Client: My target is an EF-hand domain-containing protein from Lophotrochozoa: MTRQQVEELREAFELFDKDGDGSITSEELLTVMTSLRQQATEAEIKDMIQQVDIDGKGQVSFEDFVELMMCLRTQQSVNDEMRSAFQIFDQDGDGFIDAMDIGRTMADLGEKLTAGDVEQMIHEADADGDGKINFEQFIRMMYAK

The starting design is a 78-residue minibinder: SPRLRRIAEEARELAMELIRQVARGRSAEEAYREYARFVREFVRRGELSYWHAGVFRKPAQDNLRFAGLLAEEAERLR

Predicted starting complex, target first:
């Protein structure tokens, strides 16, 4: 996640925060979230807005906006999961995952795998035995378990 | 798999709660360590592969870091 993405969200919020007080109306928020071309329906967005507008005051802070955007982002992640999941490991984007990709990815996530751990992961997915895992092999392994 | 679906649901609920905590001021790194510990326990018990653990943890790490950056901007707007 980048600071540029944060700035884009802040700029979107500021278009409707006319008073500069750090809040916008629920109606303005609905407009913003609908215009962001989400996969969520307008009804789903309205339900999410109601969850943050617990007091029914019709005012939504930037913190509330952040929470809603993160919820939508999480839901969209689920909808596109398989290609995104493969890309987590295929950092080079060459269409294959090898031992170096696995080790680097898991280390970035805070797991220091042994060579044996990495070999076991490859064995779980690499039906062809060539030391590389393509998208089809990855999907088959992910859904088989 | 029903077991994998249950674990995914639990992990998703935890991630959403941690995002709320980070949005309200908790350290994103501390929140991610809690999430990582949660997922690691399933791997230790043989209920998740390292493949599934990576797929769960990467989006959570990114989203928690993003929530932390947004919370910093919210403080600056006040």
């Amino acid at each position: 996640m980048t600071r540029q993405q944060v700035e884009e969200l802040r700029e979107a919020f500021e278009l409707f925060d006319k008073d500069g007080d750090g809040s916008i109306t629920s109606e303005e928020l609905l407009t913003v979230m609908t215009s962001l071309r989400q996969q969520a329906t307008e009804a789903e967005i309205k339900d999410m807005i109601q969850q943050v507008d617990i007091d029914g005051k019709g005012q939504v802070s930037f913190e509330d906006f952040v929470e809603l955007m993160m919820c939508l982002r999480t839901q969209q992640s689920v909808n596109d999961e398989m290609r995104s999941a493969f890309q987590i490991f295929d950092q080079d984007g060459d269409g294959f995952i090898d031992a170096m990709d696995i080790g680097r990815t898991m280390a970035d996530l805070g797991e220091k795998l042994t060579a044996g751990d990495v070999e076991q992961m490859i064995h779980e997915a690499d039906a062809d035995g060539d030391g590389k895992i393509n998208f089809e092999q990855f999907i088959r392994m992910m859904y088989a378990k | 798999s029903p077991r994998l679906r249950r674990i995914a649901e639990e992990a998703r609920e935890l991630a959403m709660e941690l995002i709320r905590q980070v949005a309200r001021g908790r350290s994103a790194e501390e929140a991610y360590r809690e999430y990582a510990r949660f997922v690691r326990e399933f791997v230790r018990r043989g209920e998740l592969s390292y493949w599934h653990a990576g797929v769960f943890r990467k989006p959570a790490q990114d989203n928690l870091r993003f929530a932390g950056l947004l919370a910093e901007e919210a403080e600056r707007l006040r």

Where does it sit?

Consultant: The binder's third helix lies in a hydrophobic target cleft, with binder Trp51 among target Phe89, Ile102, Met121 and Phe138. Other contacts reach the target's N-terminal region, around Val6, Phe62 and Met70. Every complex here is a computed model, and every binding outcome a prediction rather than a measurement.

Client: Binder Arg20 and Arg40 form salt bridges with target Glu67 and Glu111, Ser49 grazes Glu124, and Phe66 nestles against Val6, Leu9 and Met70. What happens with R20W, R40N, S49Q and F66A?

Consultant: Predicted binding weakens, and no reliable pose emerges. Removing two charge pairs and an aromatic ring may be responsible.

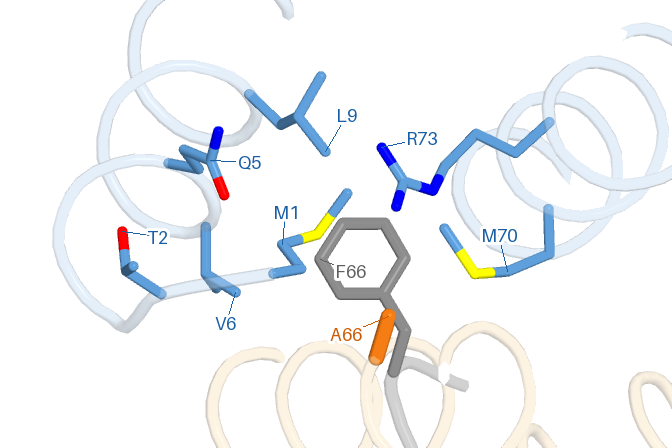
F66A near target Val6, Leu9 and Met70, with the old side chain gray, the new orange and target residues blue. Dashes in these pictures mark polar contacts in a single prediction; some don't hold up in repeat predictions, and the text doesn't count them.

Client: Do R40I, L69A, E72D and A74V strengthen the hold? Binder Arg40 pairs with target Glu111, Leu69 touches Val6, Ala74 touches Phe62, and Glu72 has no steady partner.

Consultant: No, modelled binding weakens. Binder Ile40 still touches target Glu111 but cannot complement its charge, and Ala69 loses Val6. Either loss could matter.

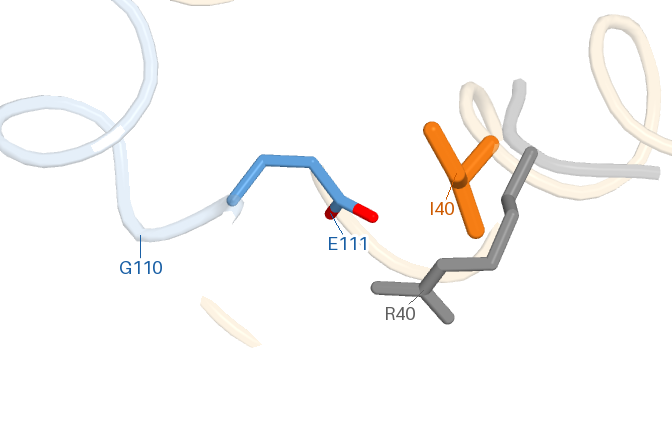
R40I beside target Gly110 and Glu111.

Client: Binder Arg12 brushes target Thr74, Arg20 pairs with Glu67, and Arg40 and Arg57 with Glu111. Is the R12S, R20Y, R40N, R57H mutant predicted to bind more strongly?

Consultant: No, it appears far weaker, without a trustworthy pose. Stripping both positive partners from target Glu111 is one possible cause.

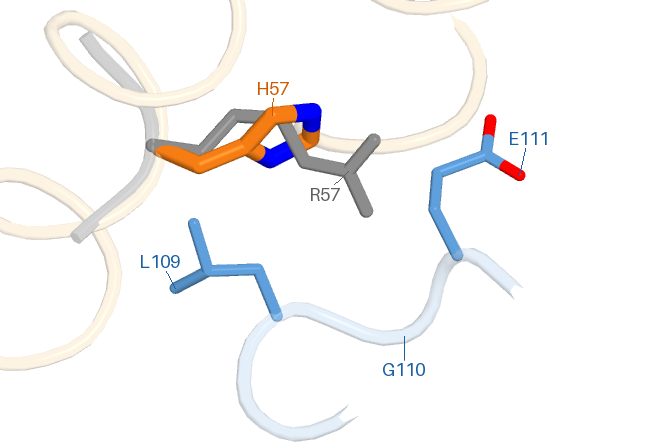
R57H near target Leu109 and Glu111.

Client: What about P59Y, E72Y, L77M and R78E? Binder Pro59 touches target Ile88, Leu77 touches Phe62, Arg78 pairs with Glu63, and Glu72 is free.

Consultant: Predicted binding is roughly unchanged. Binder Tyr59 keeps target Ile88, Met77 moves to Phe13 and Glu14, and Glu78 loses the salt bridge, suggesting a tolerant tail.

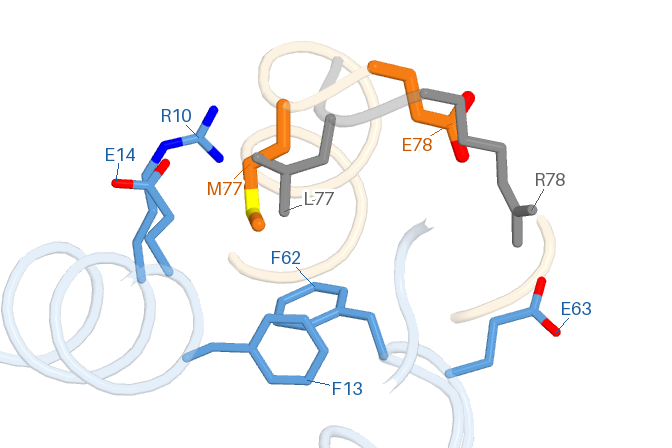
L77M and R78E near target Phe13, Glu14, Phe62 and Glu63.

Client: Binder Asp62 is free, Phe66 lies against target Val6, Leu9 and Met70, and Ala74 and Leu77 against Phe62. Do D62E, F66W, A74R and L77A tighten binding?

Consultant: No, it is expected to stay about level. Binder Trp66 covers much the same hydrophobic patch, Arg74 meets target Glu63, and Ala77 loses contact. Gains and losses may cancel.

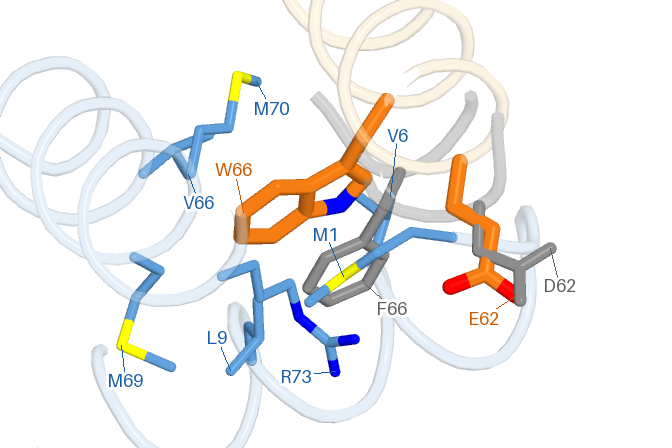
F66W and D62E near target Met1, Val6, Leu9 and Met70.

Client: Is the H52R, G54A, V55I, R57L mutant predicted to bind more strongly? Binder His52 hydrogen-bonds to target Met142's backbone, Gly54 skims the cleft, Val55 touches Ala85 and Met142, and Arg57 bonds to Leu109's backbone and Glu111.

Consultant: Yes, it appears stronger, and all four substitutions enter the baseline. Binder Ala54's methyl meets target Phe89 and Met106, while Arg52 and Ile55 preserve their predecessors' contacts. Leu57 rests on Leu109 and Glu111, giving up the polar bonds. Snugger hydrophobic packing probably helps, though no substitution earns individual credit.

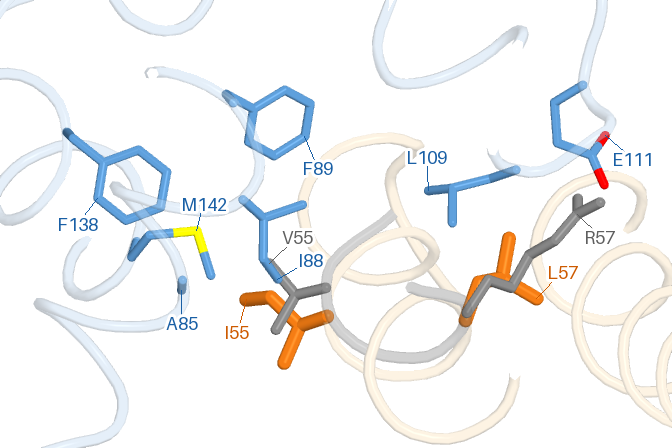
V55I and R57L near target Ala85, Leu109, Glu111 and Met142.

Client: Binder Tyr32 hydrogen-bonds to target Leu109's backbone, Ile55 touches Ala85 and Met142, Pro59 is now free, and Arg76 sits near the like-charged Arg10. What happens with Y32I, I55W, P59L and R76S?

Consultant: Predicted binding drops. Binder Trp55 touches target Ala85 and Ile88, Leu59 reaches Ser77, and Ser76 bonds to Arg10, but Ile32 loses Leu109. The missing hydroxyl or tryptophan's bulk may outweigh those gains.

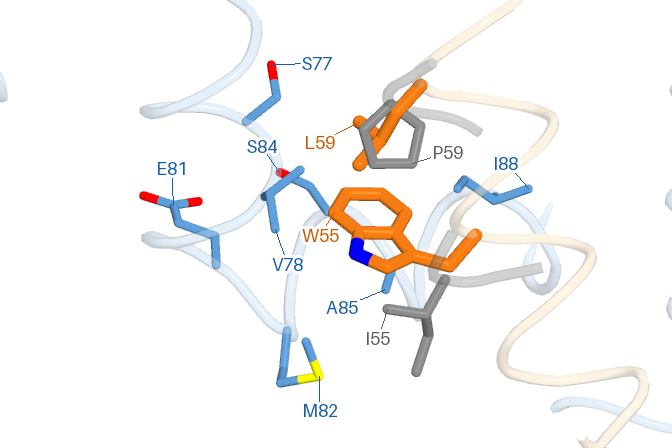
I55W and P59L near target Ser77, Ala85 and Ile88.

Client: Do I19L, W51I, I55V and R78Q strengthen the hold? Binder Ile19 touches target Met70, Trp51 fills the cleft and bonds to Met121's backbone, Ile55 touches Ala85 and Met142, and Arg78 pairs with Glu63.

Consultant: No, modelled binding is much weaker, with no dependable pose. I suspect W51I, since isoleucine supplies neither the broad ring nor its hydrogen-bond donor.

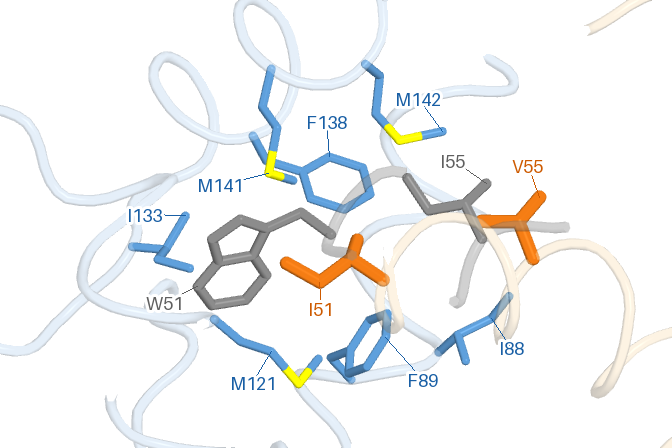
W51I and I55V near target Phe89, Met121, Phe138 and Met142.

Client: Binder Arg20 pairs with target Glu67, Tyr50 lies against Met106, Leu113, Asp117 and Met121, and Gln21 and Pro59 are free. Is the R20E, Q21R, Y50R, P59H mutant predicted to bind more strongly?

Consultant: Yes, it appears stronger and becomes the baseline. Binder Arg50 lays its chain along target Leu113 and Met121 and forms a salt bridge with Asp117. That plausibly helps, since the other three have no steady target contact, though their effects aren't separated.

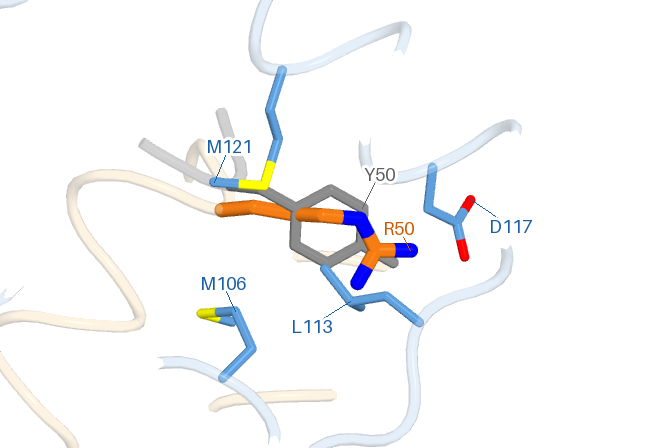
Y50R among target Met106, Leu113, Asp117 and Met121.

Client: What happens with R52F, K58E, Q61H and F66I? Binder Arg52 and Gln61 bond to the backbones of target Met142 and Asp108, Lys58 lies across Ile88 and Leu109, and Phe66 is free in this baseline.

Consultant: Predicted binding falls sharply. Binder Ile66 gains target Met1, Met70 and Arg73, and Glu58 keeps its packing, but Phe52 and His61 lose the backbone bonds. Those losses, or the charge reversal, could explain it.

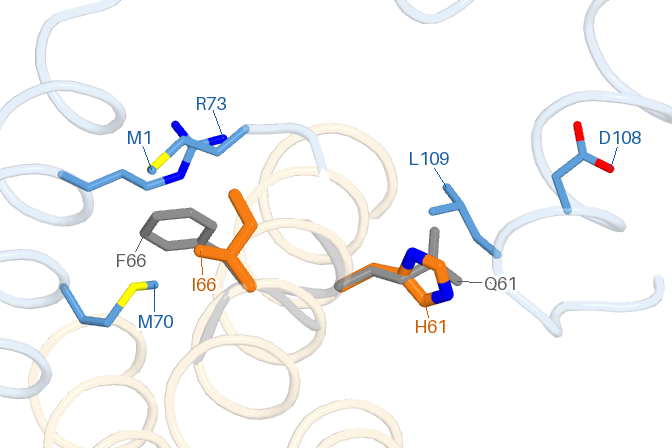
F66I and Q61H near target Met70, Arg73 and Asp108, with the old binder laid onto the new pose.

Client: Binder Tyr32 bonds to target Leu109, Arg40 pairs with Glu111, Lys58 touches Ile88 and Leu109, and Leu70 is free. Do Y32W, R40Q, K58D and L70H tighten binding?

Consultant: No, it is expected to be far weaker, and the pose moves. Binder Trp32 loses the hydrogen bond, Gln40 bonds to target Glu111 without a charge, and Asp58 keeps only Ile88. This edge seems to need both reach and positive charge.

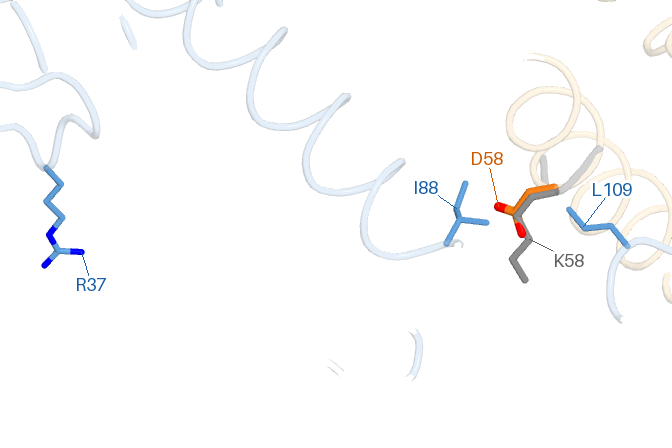
K58D near target Arg37, Ile88 and Leu109.

Client: Is the Q61K, R65E, L69E, A71L mutant predicted to bind more strongly? Binder Gln61 bonds to target Asp108's backbone; the other three have no steady partner.

Consultant: No, it appears weaker, in a shifted pose. Binder Lys61 merely brushes target Asp108 and Leu109, and the others remain unengaged. The lost hydrogen bond may contribute.

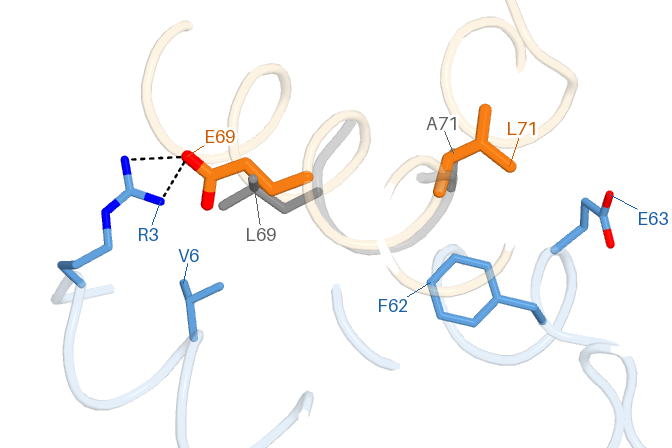
L69E and A71L near target Arg3, Val6, Phe62 and Glu63, with the old binder laid onto the new pose.

Client: Binder Arg40 pairs with target Glu111, Ala54 touches Phe89 and Met106, Ile55 touches Ala85, and Lys58 touches Ile88 and Leu109. What happens with R40N, A54F, I55W and K58L?

Consultant: Predicted binding gets much weaker. Binder Phe54 and Trp55 touch more of the cleft, yet Trp51 loses target Ile97, Leu57 and Leu58 lose Leu109, and Asn40 offers no salt bridge. The large rings may unseat the helix.

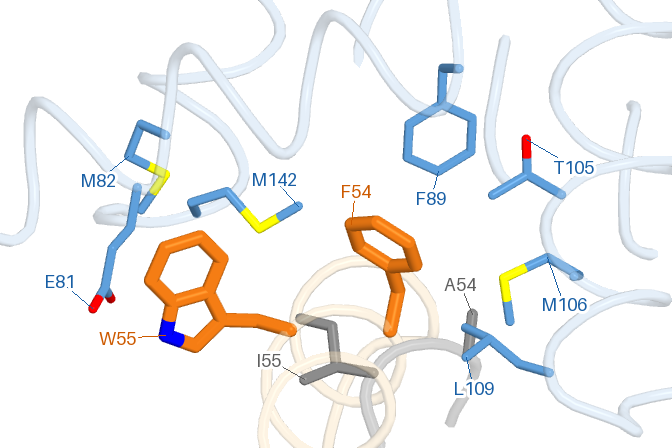
A54F and I55W near target Met82, Phe89, Met106 and Met142.

Client: Do Y32H, R50K, R52M and L70A strengthen the hold? Binder Tyr32 and Arg52 bond to the backbones of target Leu109 and Met142, Arg50 pairs with Asp117, and Leu70 is free.

Consultant: No, modelled binding is far weaker. Binder Ala70 touches target Val66, but both backbone bonds vanish, and Lys50 meets Asp117 without a salt bridge. Packing alone apparently cannot replace those polar links.

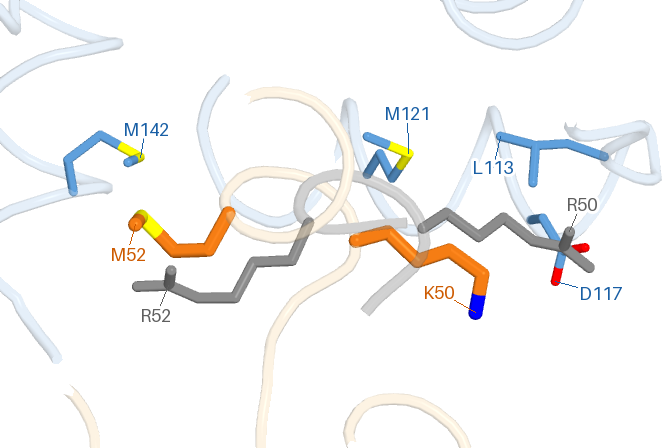
R50K and R52M near target Asp117, Met121 and Met142.

Client: Binder Tyr32 bonds to target Leu109, Ile55 touches Ala85, and Asp62 and Leu70 are free. Is the Y32I, I55F, D62S, L70F mutant predicted to bind more strongly?

Consultant: No, it appears much weaker, and the binder repositions. Its Phe70 finds target Leu9, Phe16 and Phe65, and Phe55 keeps Ala85, but Ile32 loses Leu109. The new patch may not compensate for disturbing the cleft.

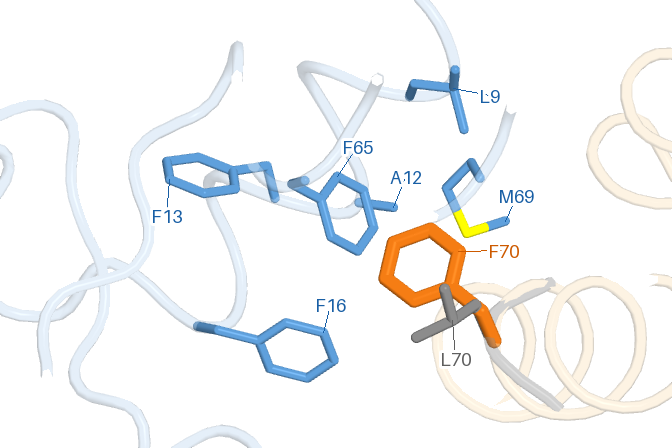
L70F near target Leu9, Phe16 and Phe65, with the old binder laid onto the new pose.

Client: What happens with A54I, L57I, K58G and Q61Y? Binder Ala54 touches target Phe89 and Met106, Leu57 and Lys58 flank Leu109, and Gln61 bonds to Asp108.

Consultant: Predicted binding drops steeply, leaving no credible pose. Isoleucine may crowd position 54, and glycine removes packing and tends to loosen helices.

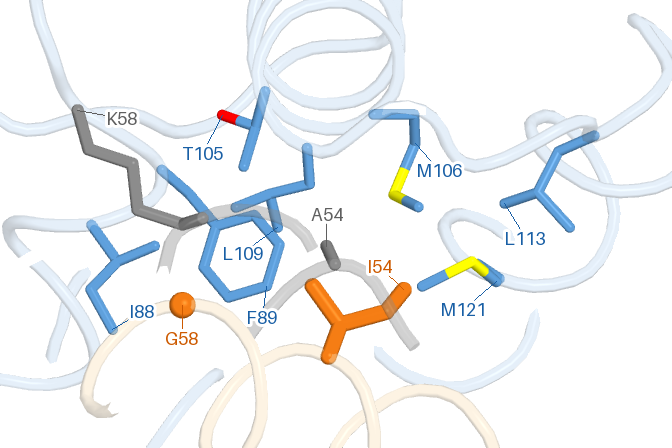
A54I and K58G near target Ile88, Phe89, Met106 and Leu109.

Client: Which design comes out best?

Consultant: The baseline carrying H52R, G54A, V55I and R57L plus R20E, Q21R, Y50R and P59H. It is predicted to bind far better than the start, with a confidently modelled interface: SPRLRRIAEEARELAMELIERVARGRSAEEAYREYARFVREFVRRGELSRWRAAIFLKHAQDNLRFAGLLAEEAERLR

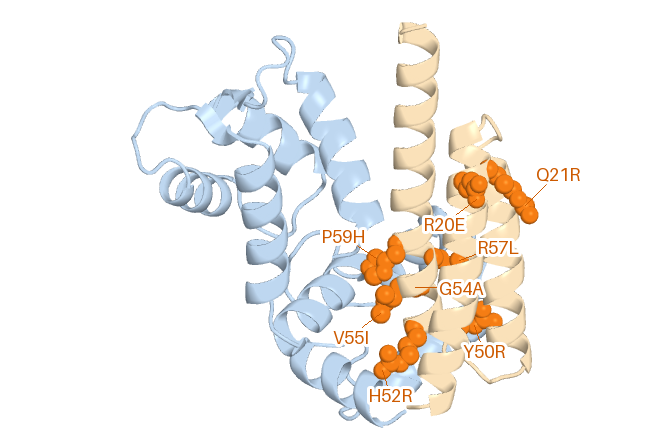
The whole final complex, target pale blue and binder pale orange, with side chains that differ from the start as orange spheres.

Client: So what does this target want?

Consultant: The predictions favor a helix seated closely in the cleft: binder Trp51 as the anchor, small Ala54 against target Phe89 and Met106, medium-sized Ile55 on Ala85, and Leu57 and long-chained Lys58 around Leu109. At the rim, they favor binder Arg40 and Arg50 pairing with target Glu111 and Asp117, and Tyr32, Arg52 and Gln61 hydrogen-bonding to the backbones of Leu109, Met142 and Asp108. Steady contacts with the target's N-terminal region are absent from the best design.

They argue against shrinking binder Trp51, bulk at 54, aromatic rings at 55, shortening or acidifying Lys58, and giving up those rim bonds. Because substitutions always come in groups, each preference is an inference.